Researcher: The target is a bacterial glutathione S-transferase, and the binder is a 65-residue minibinder.

Target sequence: MIQVTAFKWVPDFAQGSVRDIRVRWALEEAGLGYDDRLIGFEDQSTPAYRSLQPFGQVPAYSDGKVQMFESGAIVLWIAQNSSELMPDDLAGHALVMTWLFAAMNSVEPLVAELAGIDFFNADKAWAKERRPEVEAALRGRLSDLQDALGDRRWFANDRFSAADILMAHVLRDLRHTDIVASFPALAAYVTRAEARPAFKRALADQLRPFGEYEAIQRAAV

Starting binder: MLTEEEQKQLEELADEFLEKKGMGNMARYQKKVFYKQFADIPLDKPDEEIAEEIEEKWLRIMAGL

Predicted complex (target, then binder):
């Protein structure tokens, strides 16, 4: 049985954005069933959990063949045997890998720095000084990204792939801002990705434990 | 095990921290998730040092998201 680790609860700003959704989404696109392995914040530093994910993060993944972490690696592992996520030819496969790593290494670092400023460090003087520089760099990168997308609907091979799971999710981490709206083709791209039934199921699967946990905690008061 | 007075001190420091992070408006049952994570911080030191440990634990939690 495939198992995906996720948090049983996160604060409101993170609900719908935690990185386990990348893996849930890939599994839904591939038509594969899975179970949640829910952890609390207290589990992040335990030796038991660190043996599955050494940095105390989610997601972690197991399928009876491997135990692994890193959402990009997990999505590629799932995509290997899914025609929905990976083309059959070597050149097409190489483009999927290219755009997946572009999402994680060329776009996400700027997005994550801005989100870290906005959600974790907004009260810090250094973050206030840094934010305009990060936003300018991010906007420059998104302009290049929009140009690279051009008229295509999806980044690799003009067809939905594992690369779009990572790229769309990275761009969703800007949804507290109006930055993506400044790039109409990227905004339409994110909307197109979010309209996929597999994404909607993955999002519902992430959110369901949060609602259940809150109901239990509210009743316990 | 914290005394009633120690628990109040911890919760006041945690509430100040959460307010700085824009999370002061969470319901109390949600804030209790974070109080539990901060409960092992030694309180026999200046409030500033306690607040630093609160922030460190918070950032480790957030890094897991």
């Amino acid at each position: 049985m495939i198992q995906v680790t996720a948090f049983k609860w996160v604060p409101d700003f993170a609900q719908g954005s935690v990185r386990d959704i990348r893996v849930r989404w890939a599994l839904e696109e591939a038509g594969l069933g899975y179970d949640d392995r829910l952890i609390g914040f207290e589990d992040q530093s335990t030796p038991a959990y660190r043996s599955l994910q050494p940095f105390g993060q989610v997601p972690a993944y197991s399928d009876g063949k491997v135990q692994m972490f890193e959402s990009g690696a997990i999505v590629l592992w799932i995509a290997q045997n899914s025609s929905e996520l990976m083309p059959d030819d070597l050149a097409g496969h190489a483009l999927v890998m290219t755009w997946l790593f572009a999402a994680m290494n060329s776009v996400e670092p700027l997005v994550a720095e801005l989100a870290g400023i906005d959600f974790f460090n907004a009260d810090k003087a250094w973050a206030k000084e840094r934010r305009p520089e990060v936003e300018a760099a991010l906007r420059g990168r998104l302009s290049d990204l929009q140009d690279a997308l051009g008229d295509r609907r999806w980044f690799a091979n003009d067809r939905f792939s594992a690369a779009d799971i990572l790229m769309a999710h990275v761009l969703r981490d800007l949804r507290h801002t109006d930055i993506v709206a400044s790039f109409p083709a990227l905004a339409a791209y994110v909307t197109r990705a979010e309209a996929r039934p597999a994404f909607k199921r993955a999002l519902a699967d992430q959110l369901r434990p949060f609602g259940e946990y809150e109901a239990i905690q509210r009743a316990a008061v | 095990m914290l005394t009633e007075e120690e628990q109040k001190q911890l919760e006041e420091l945690a509430d100040e921290f959460l307010e700085k992070k824009g999370m002061g408006n969470m319901a109390r049952y949600q804030k209790k998730v974070f109080y539990k994570q901060f409960a092992d911080i030694p309180l026999d030191k200046p409030d500033e040092e306690i607040a630093e440990e609160i922030e460190e634990k918070w950032l480790r939690i957030m890094a897991g998201l």

What is the site like?

Modeller: It combines aromatic target residues, including W9, F13, F41 and F120, with charged ones such as D123, E214 and R218. The binder meets it mainly through its second and third helices and its C-terminus. All structures and outcomes here are computed predictions, not measurements.

Researcher: Binder Y29 lies against target E214, Q217 and R218, hydrogen-bonding to R218, while binder I61 touches target F41 and Q44. Is Y29N with I61R neutral for binding?

Modeller: No, it's predicted to be detrimental. R61 keeps its predecessor's partners. N29 hydrogen-bonds to target E214 but loses Q217 and the bond to R218. Asparagine may be too short, though either mutation could be responsible.

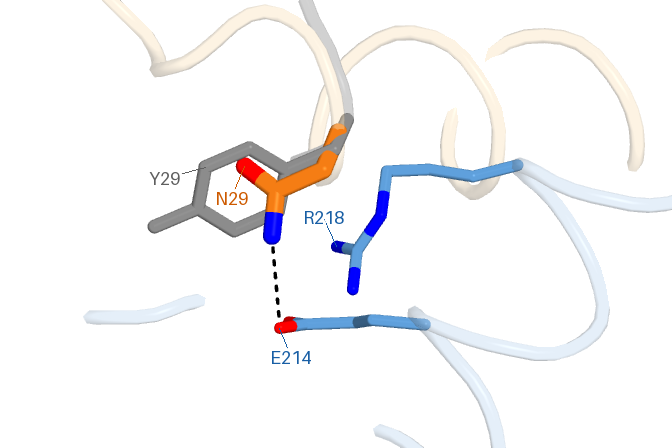
Y29N beside target E214 and R218, with the old binder laid onto the new pose, the old side chain gray, the new one orange and target residues blue. The close-ups each come from a single predicted structure, whose polar contacts are dashed; only those that persist from model to model count as bonds in the text.

Researcher: Binder K21 hydrogen-bonds to the target's F120 backbone and pairs with its D123; binder L65 rests on target F7 and V10. What does K21G with L65R do?

Modeller: It impairs predicted binding. Glycine gives up the lysine's interactions, and R65 shifts to target V18, F120 and the R19 backbone. Both the lost salt bridge and a charge among nonpolar groups may hurt.

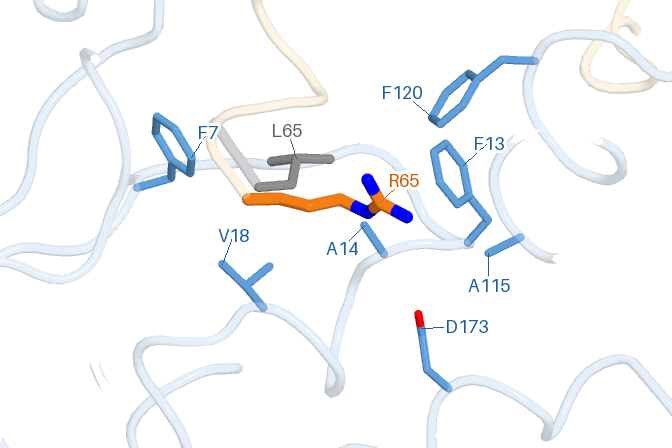
L65R with target F7, V18 and F120.

Researcher: Binder M62 sits against target F13 and F120. Would the M62K variant bind less well than the current lead, still the starting design?

Modeller: Yes, far less well, by prediction. The variant cannot be placed reliably, so its contacts are unknown. Burying a charge between those rings is probably costly.

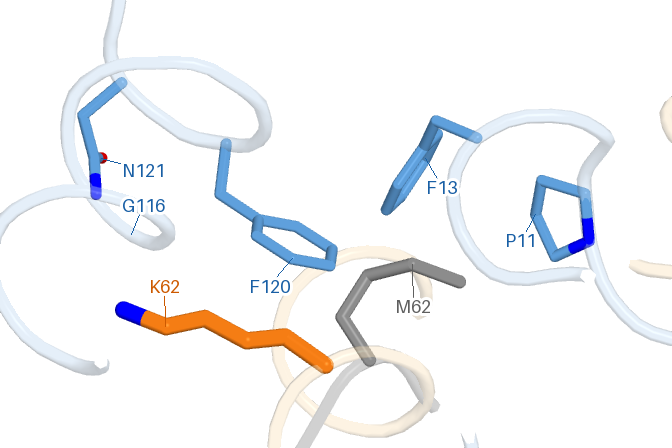
M62K with target P11, F13 and F120.

Researcher: Binder Q37 touches target F41, while the backbones of binder A63 and G64 hydrogen-bond to target Q57 and V58, respectively. Are Q37R, A63W and G64I together neutral?

Modeller: No, they're computed to be detrimental. R37 adds a hydrogen bond to target F41's backbone and I64 meets target Q44 and Q57, but W63 only grazes the surface. Binder positions 61, 63 and 64 lose their backbone bonds, suggesting that bulk displaces this helix end.

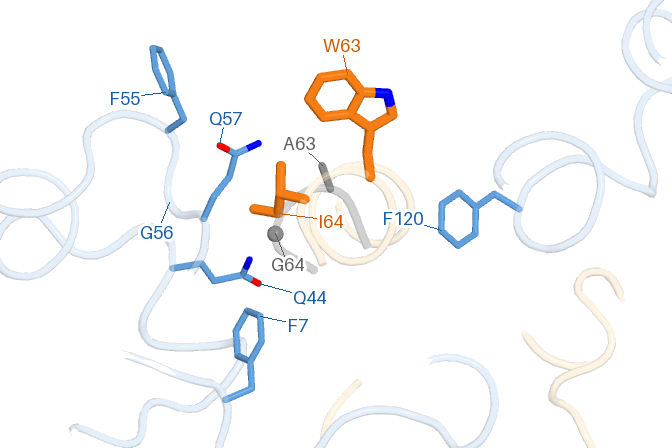
G64I and A63W with target Q44, Q57 and F120.

Researcher: What does Y29D do, replacing the binder tyrosine that spans target E214, Q217 and R218?

Modeller: It weakens modelled binding. D29 forms a salt bridge with target R218 but loses E214 and Q217. Charge pairing apparently cannot replace the ring's broad contact.

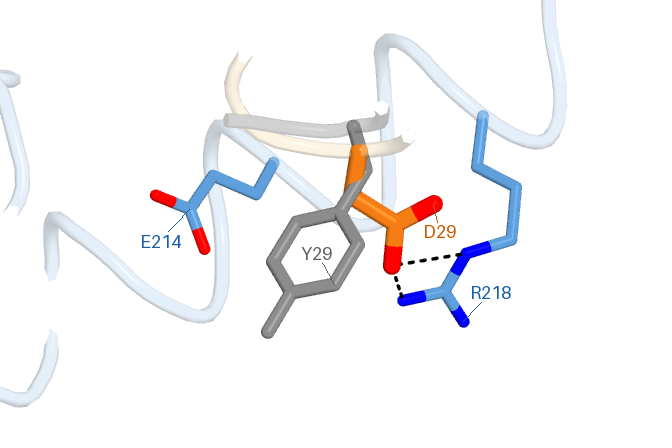
Y29D beside target E214 and R218, with the old binder laid onto the new pose.

Researcher: Binder V33 nestles among target W9, F41 and Y213, and binder L65 touches target F7 and V10. Would V33I with L65M bind less well?

Modeller: No, it's expected to bind better, and it becomes the current lead. I33 keeps the same partners. M65 retains target F7 and V10 and adds V18, F41 and a backbone hydrogen bond with R19. Both nonpolar replacements may fill their spaces better, but their contributions can't be separated.

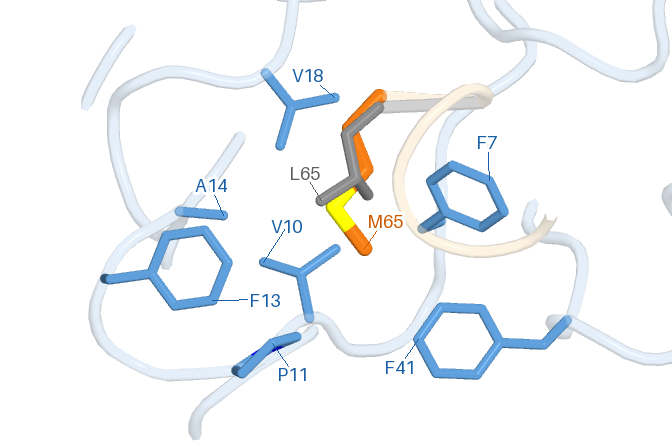
L65M with target F7, V10, V18 and F41.

Researcher: Binder I61 leans on target F41, and its backbone bonds to target Q44. Is I61R alone neutral?

Modeller: No, the prediction is unfavorable. R61 still touches target F41, but the Q44 bond disappears. A compact hydrophobic side chain probably seats this helix better.

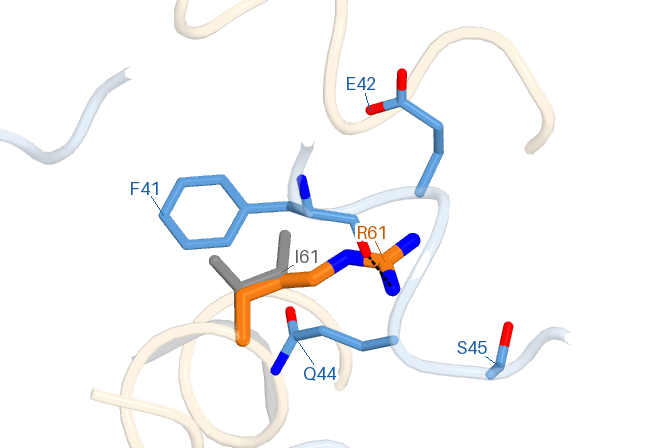
I61R with target F41 and Q44.

Researcher: Binder K21 engages target F120 and D123, binder K36 brushes target Q217, and binder M65 fills the target's F7, V10, V18 and F41 pocket. Explain the effect of K21M, K36A and M65R.

Modeller: Together they impair predicted binding. M21 keeps only nonpolar contact with target F120, and A36 has no lasting partner. R65 leaves much of the pocket and lies near the positive target R19. Repulsion and lost polar bonds could both contribute.

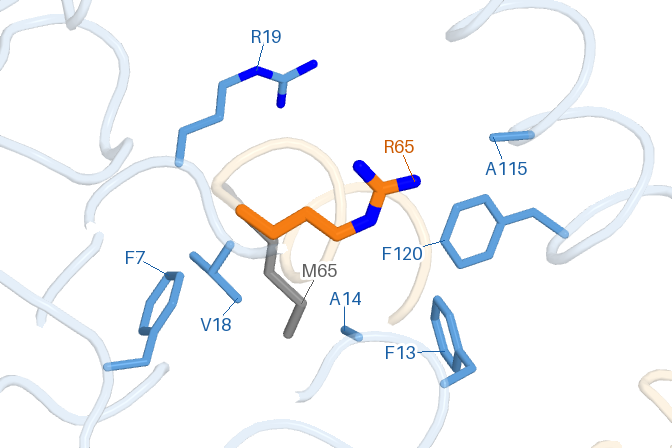
M65R with target V18, R19 and F120.

Researcher: Would M65D, replacing the methionine in that same pocket, bind less well than the current lead?

Modeller: Yes, far less well in the model. D65 hydrogen-bonds with target R19 and touches V18, but loses F7, V10 and F41. The pocket seems to need nonpolar bulk more than a charge complementing that arginine.

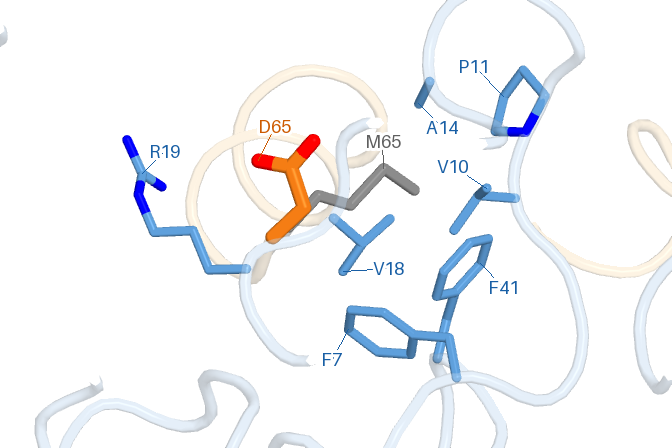
M65D with target F7, V10, V18, R19 and F41.

Researcher: Binder Q30 lies on target W9 and hydrogen-bonds to target E214. Is Q30K a neutral mutation?

Modeller: No, it's predicted to be beneficial, and it joins the current lead. K30 stays on target W9 and forms salt bridges with D12 and E214. Lysine plausibly suits both features, with its hydrocarbon stem against the ring and its positive tip near the acids.

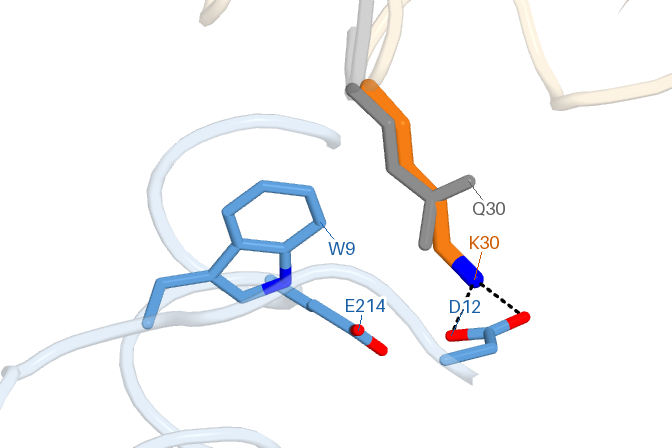
Q30K with target W9, D12 and E214.

Researcher: Binder W58 rests against target F120. What does W58V do?

Modeller: It reduces computed binding. The valine makes no consistent target contact, probably because it is too short to reach that ring.

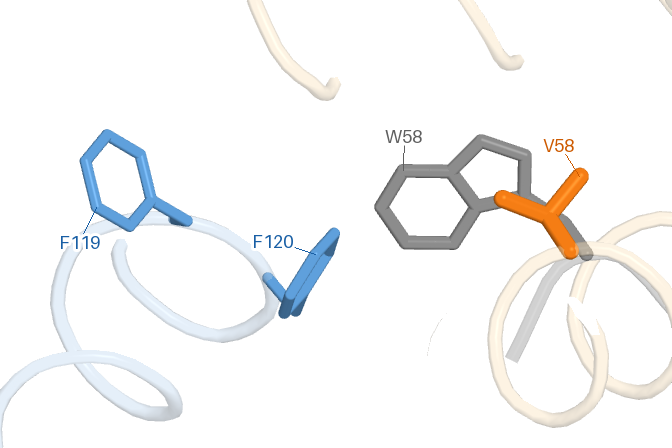
W58V with target F119 and F120.

Researcher: Binder F34 covers target W9 and P11, and binder L59 touches target F120. Would F34L with L59I bind less well?

Modeller: No, about as well by prediction, so the current lead stays. L34 keeps only target W9, and I59 loses steady contact. Binder W58 picks up target P11 and F13, which may compensate.

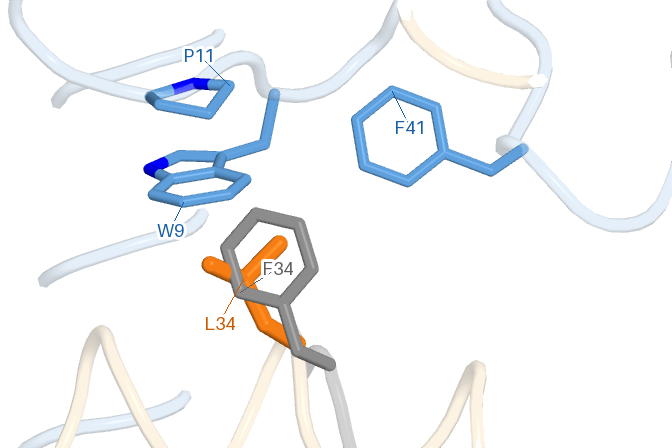
F34L with target W9, P11 and F41.

Researcher: Binder Y29 still spans target E214, Q217 and R218, hydrogen-bonding to the arginine. Is Y29L neutral?

Modeller: No, it's predicted to be strongly detrimental. L29 touches the same residues without the hydrogen bond, and binder F34 loses target W9 and P11. Tyrosine's ring and hydroxyl may help position the whole helix.

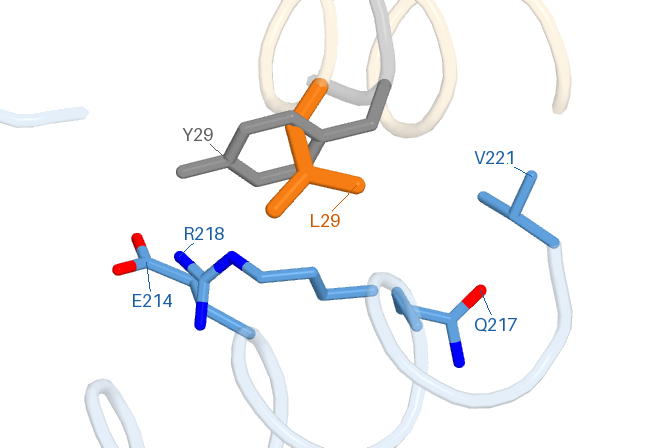
Y29L with target E214, Q217 and R218.

Researcher: Binder M23 touches target P11 and F13. What does M23V do together with Y29W, which replaces that tyrosine bonded to target R218?

Modeller: The pair impairs modelled binding. V23 keeps only target F13, while W29 keeps target E214 and Q217 but loses R218. An aromatic ring alone may not suffice, though the shorter residue 23 could also matter.

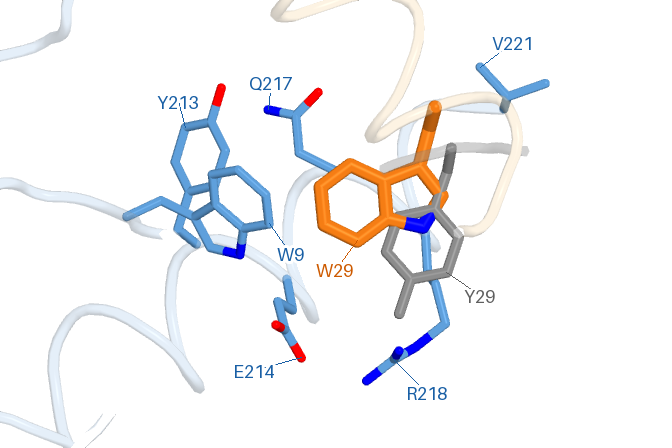
Y29W with target E214, Q217 and R218.

Researcher: Binder L18 has no stable target partner, binder W58 contacts target F120, and binder R60 skims target Q44. Would a variant with L18F, W58F and R60K bind less well?

Modeller: No, it's expected to bind better, and it becomes the current lead. F18 remains without a partner, F58 meets target F120, and K60 still skims target Q44. These contacts don't explain the gain, and no single mutation can be credited.

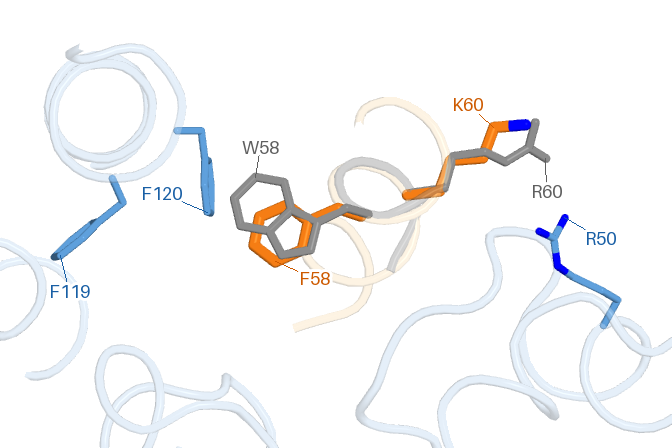
W58F and R60K with target R50, F119 and F120.

Researcher: Binder L59 lies beside target F120. Is L59E neutral for binding?

Modeller: Yes, it's predicted to be about neutral, and it isn't carried forward. E59 leaves target F120 and only brushes N121, suggesting that the leucine's contact contributes little.

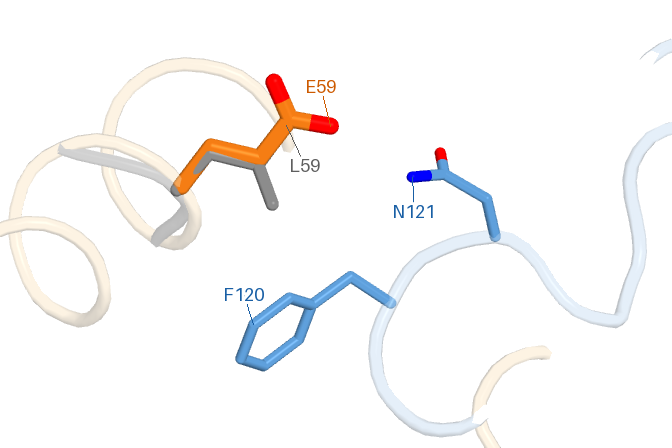
L59E with target F120 and N121.

Researcher: Binder F34 now contacts target W9, P11 and F41; binder M62 contacts target P11, F13 and F120; and binder G64 bonds to target V58's backbone. What do F34E, M62I and G64Y do?

Modeller: They severely impair predicted binding. No dependable bound arrangement emerges. Charge on a nonpolar patch, branching at binder position 62 and crowding at 64 are all possible causes.

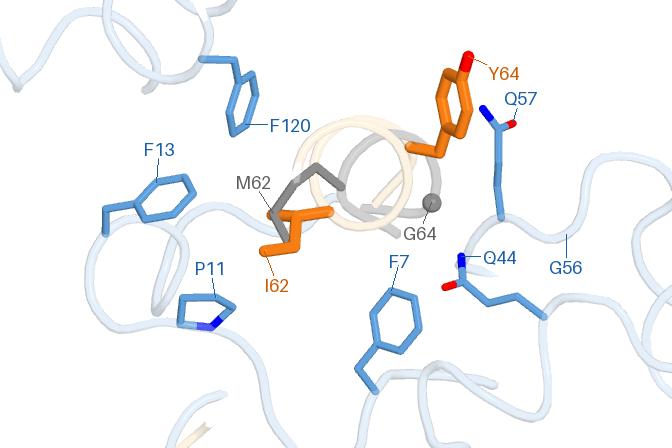
G64Y and M62I with target F13, Q44, Q57 and F120.

Researcher: Binder Y29 lies along target E214, Q217 and R218, and binder I33 sits among target W9, F41, Y213 and Q217. Would Y29M with I33S bind less well?

Modeller: Yes, the prediction is for much weaker binding. M29 loses target R218. S33 still touches target W9 and F41 and hydrogen-bonds to Y213, but that apparently cannot offset losing the tyrosine and the isoleucine's bulk together.

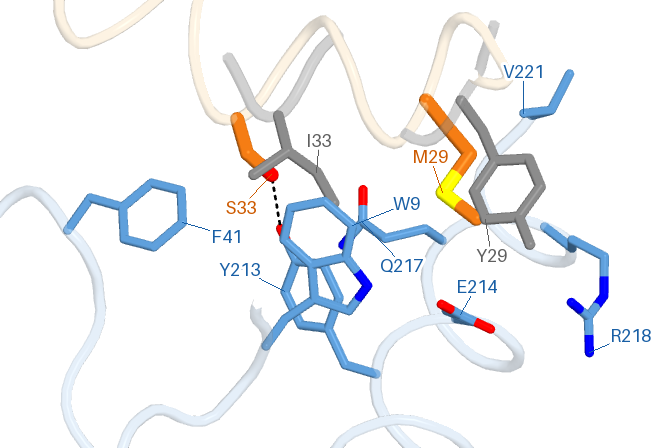
I33S and Y29M with target W9, F41, Y213 and R218.

Researcher: Which design comes out best overall?

Modeller: The one carrying L18F, Q30K, V33I, W58F, R60K and L65M. It is predicted to bind far better than the starting design, with a confidently modelled interface.

Its sequence: MLTEEEQKQLEELADEFFEKKGMGNMARYKKKIFYKQFADIPLDKPDEEIAEEIEEKFLKIMAGM

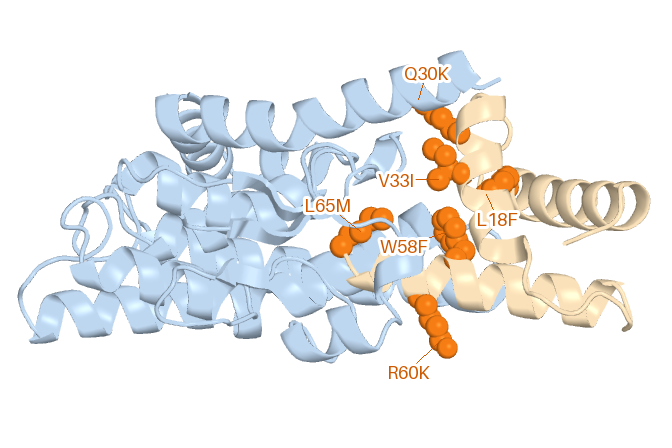
The whole final complex, with the target pale blue, the binder pale orange and side chains that differ from the start as orange spheres.

Researcher: What does this target want from a binder?

Modeller: The predictions favor a nonpolar center with well-placed polar groups around it. In the center, that means methionine at binder position 62 against target F13 and F120, methionine at 65 in the target's F7 and V10 pocket, isoleucines at 33 and 61 against target F41, and an aromatic residue at 58 reaching target F120. The support for binder I33 and M65 over the starting residues is joint, as is that for F18, F58 and K60.

Around that center, they favor tyrosine at binder position 29, hydrogen-bonded to target R218, and lysine at 30 between target D12 and E214. Binder K21 and small residues at 63 and 64 look worth keeping, although they only change alongside other mutations. Binder position 59 appears tolerant, and 34 accepts leucine when paired with L59I.

The predictions argue against replacing binder Y29, shrinking 58 to valine, crowding 63 and 64, or putting a charge at 61, 62 or 65.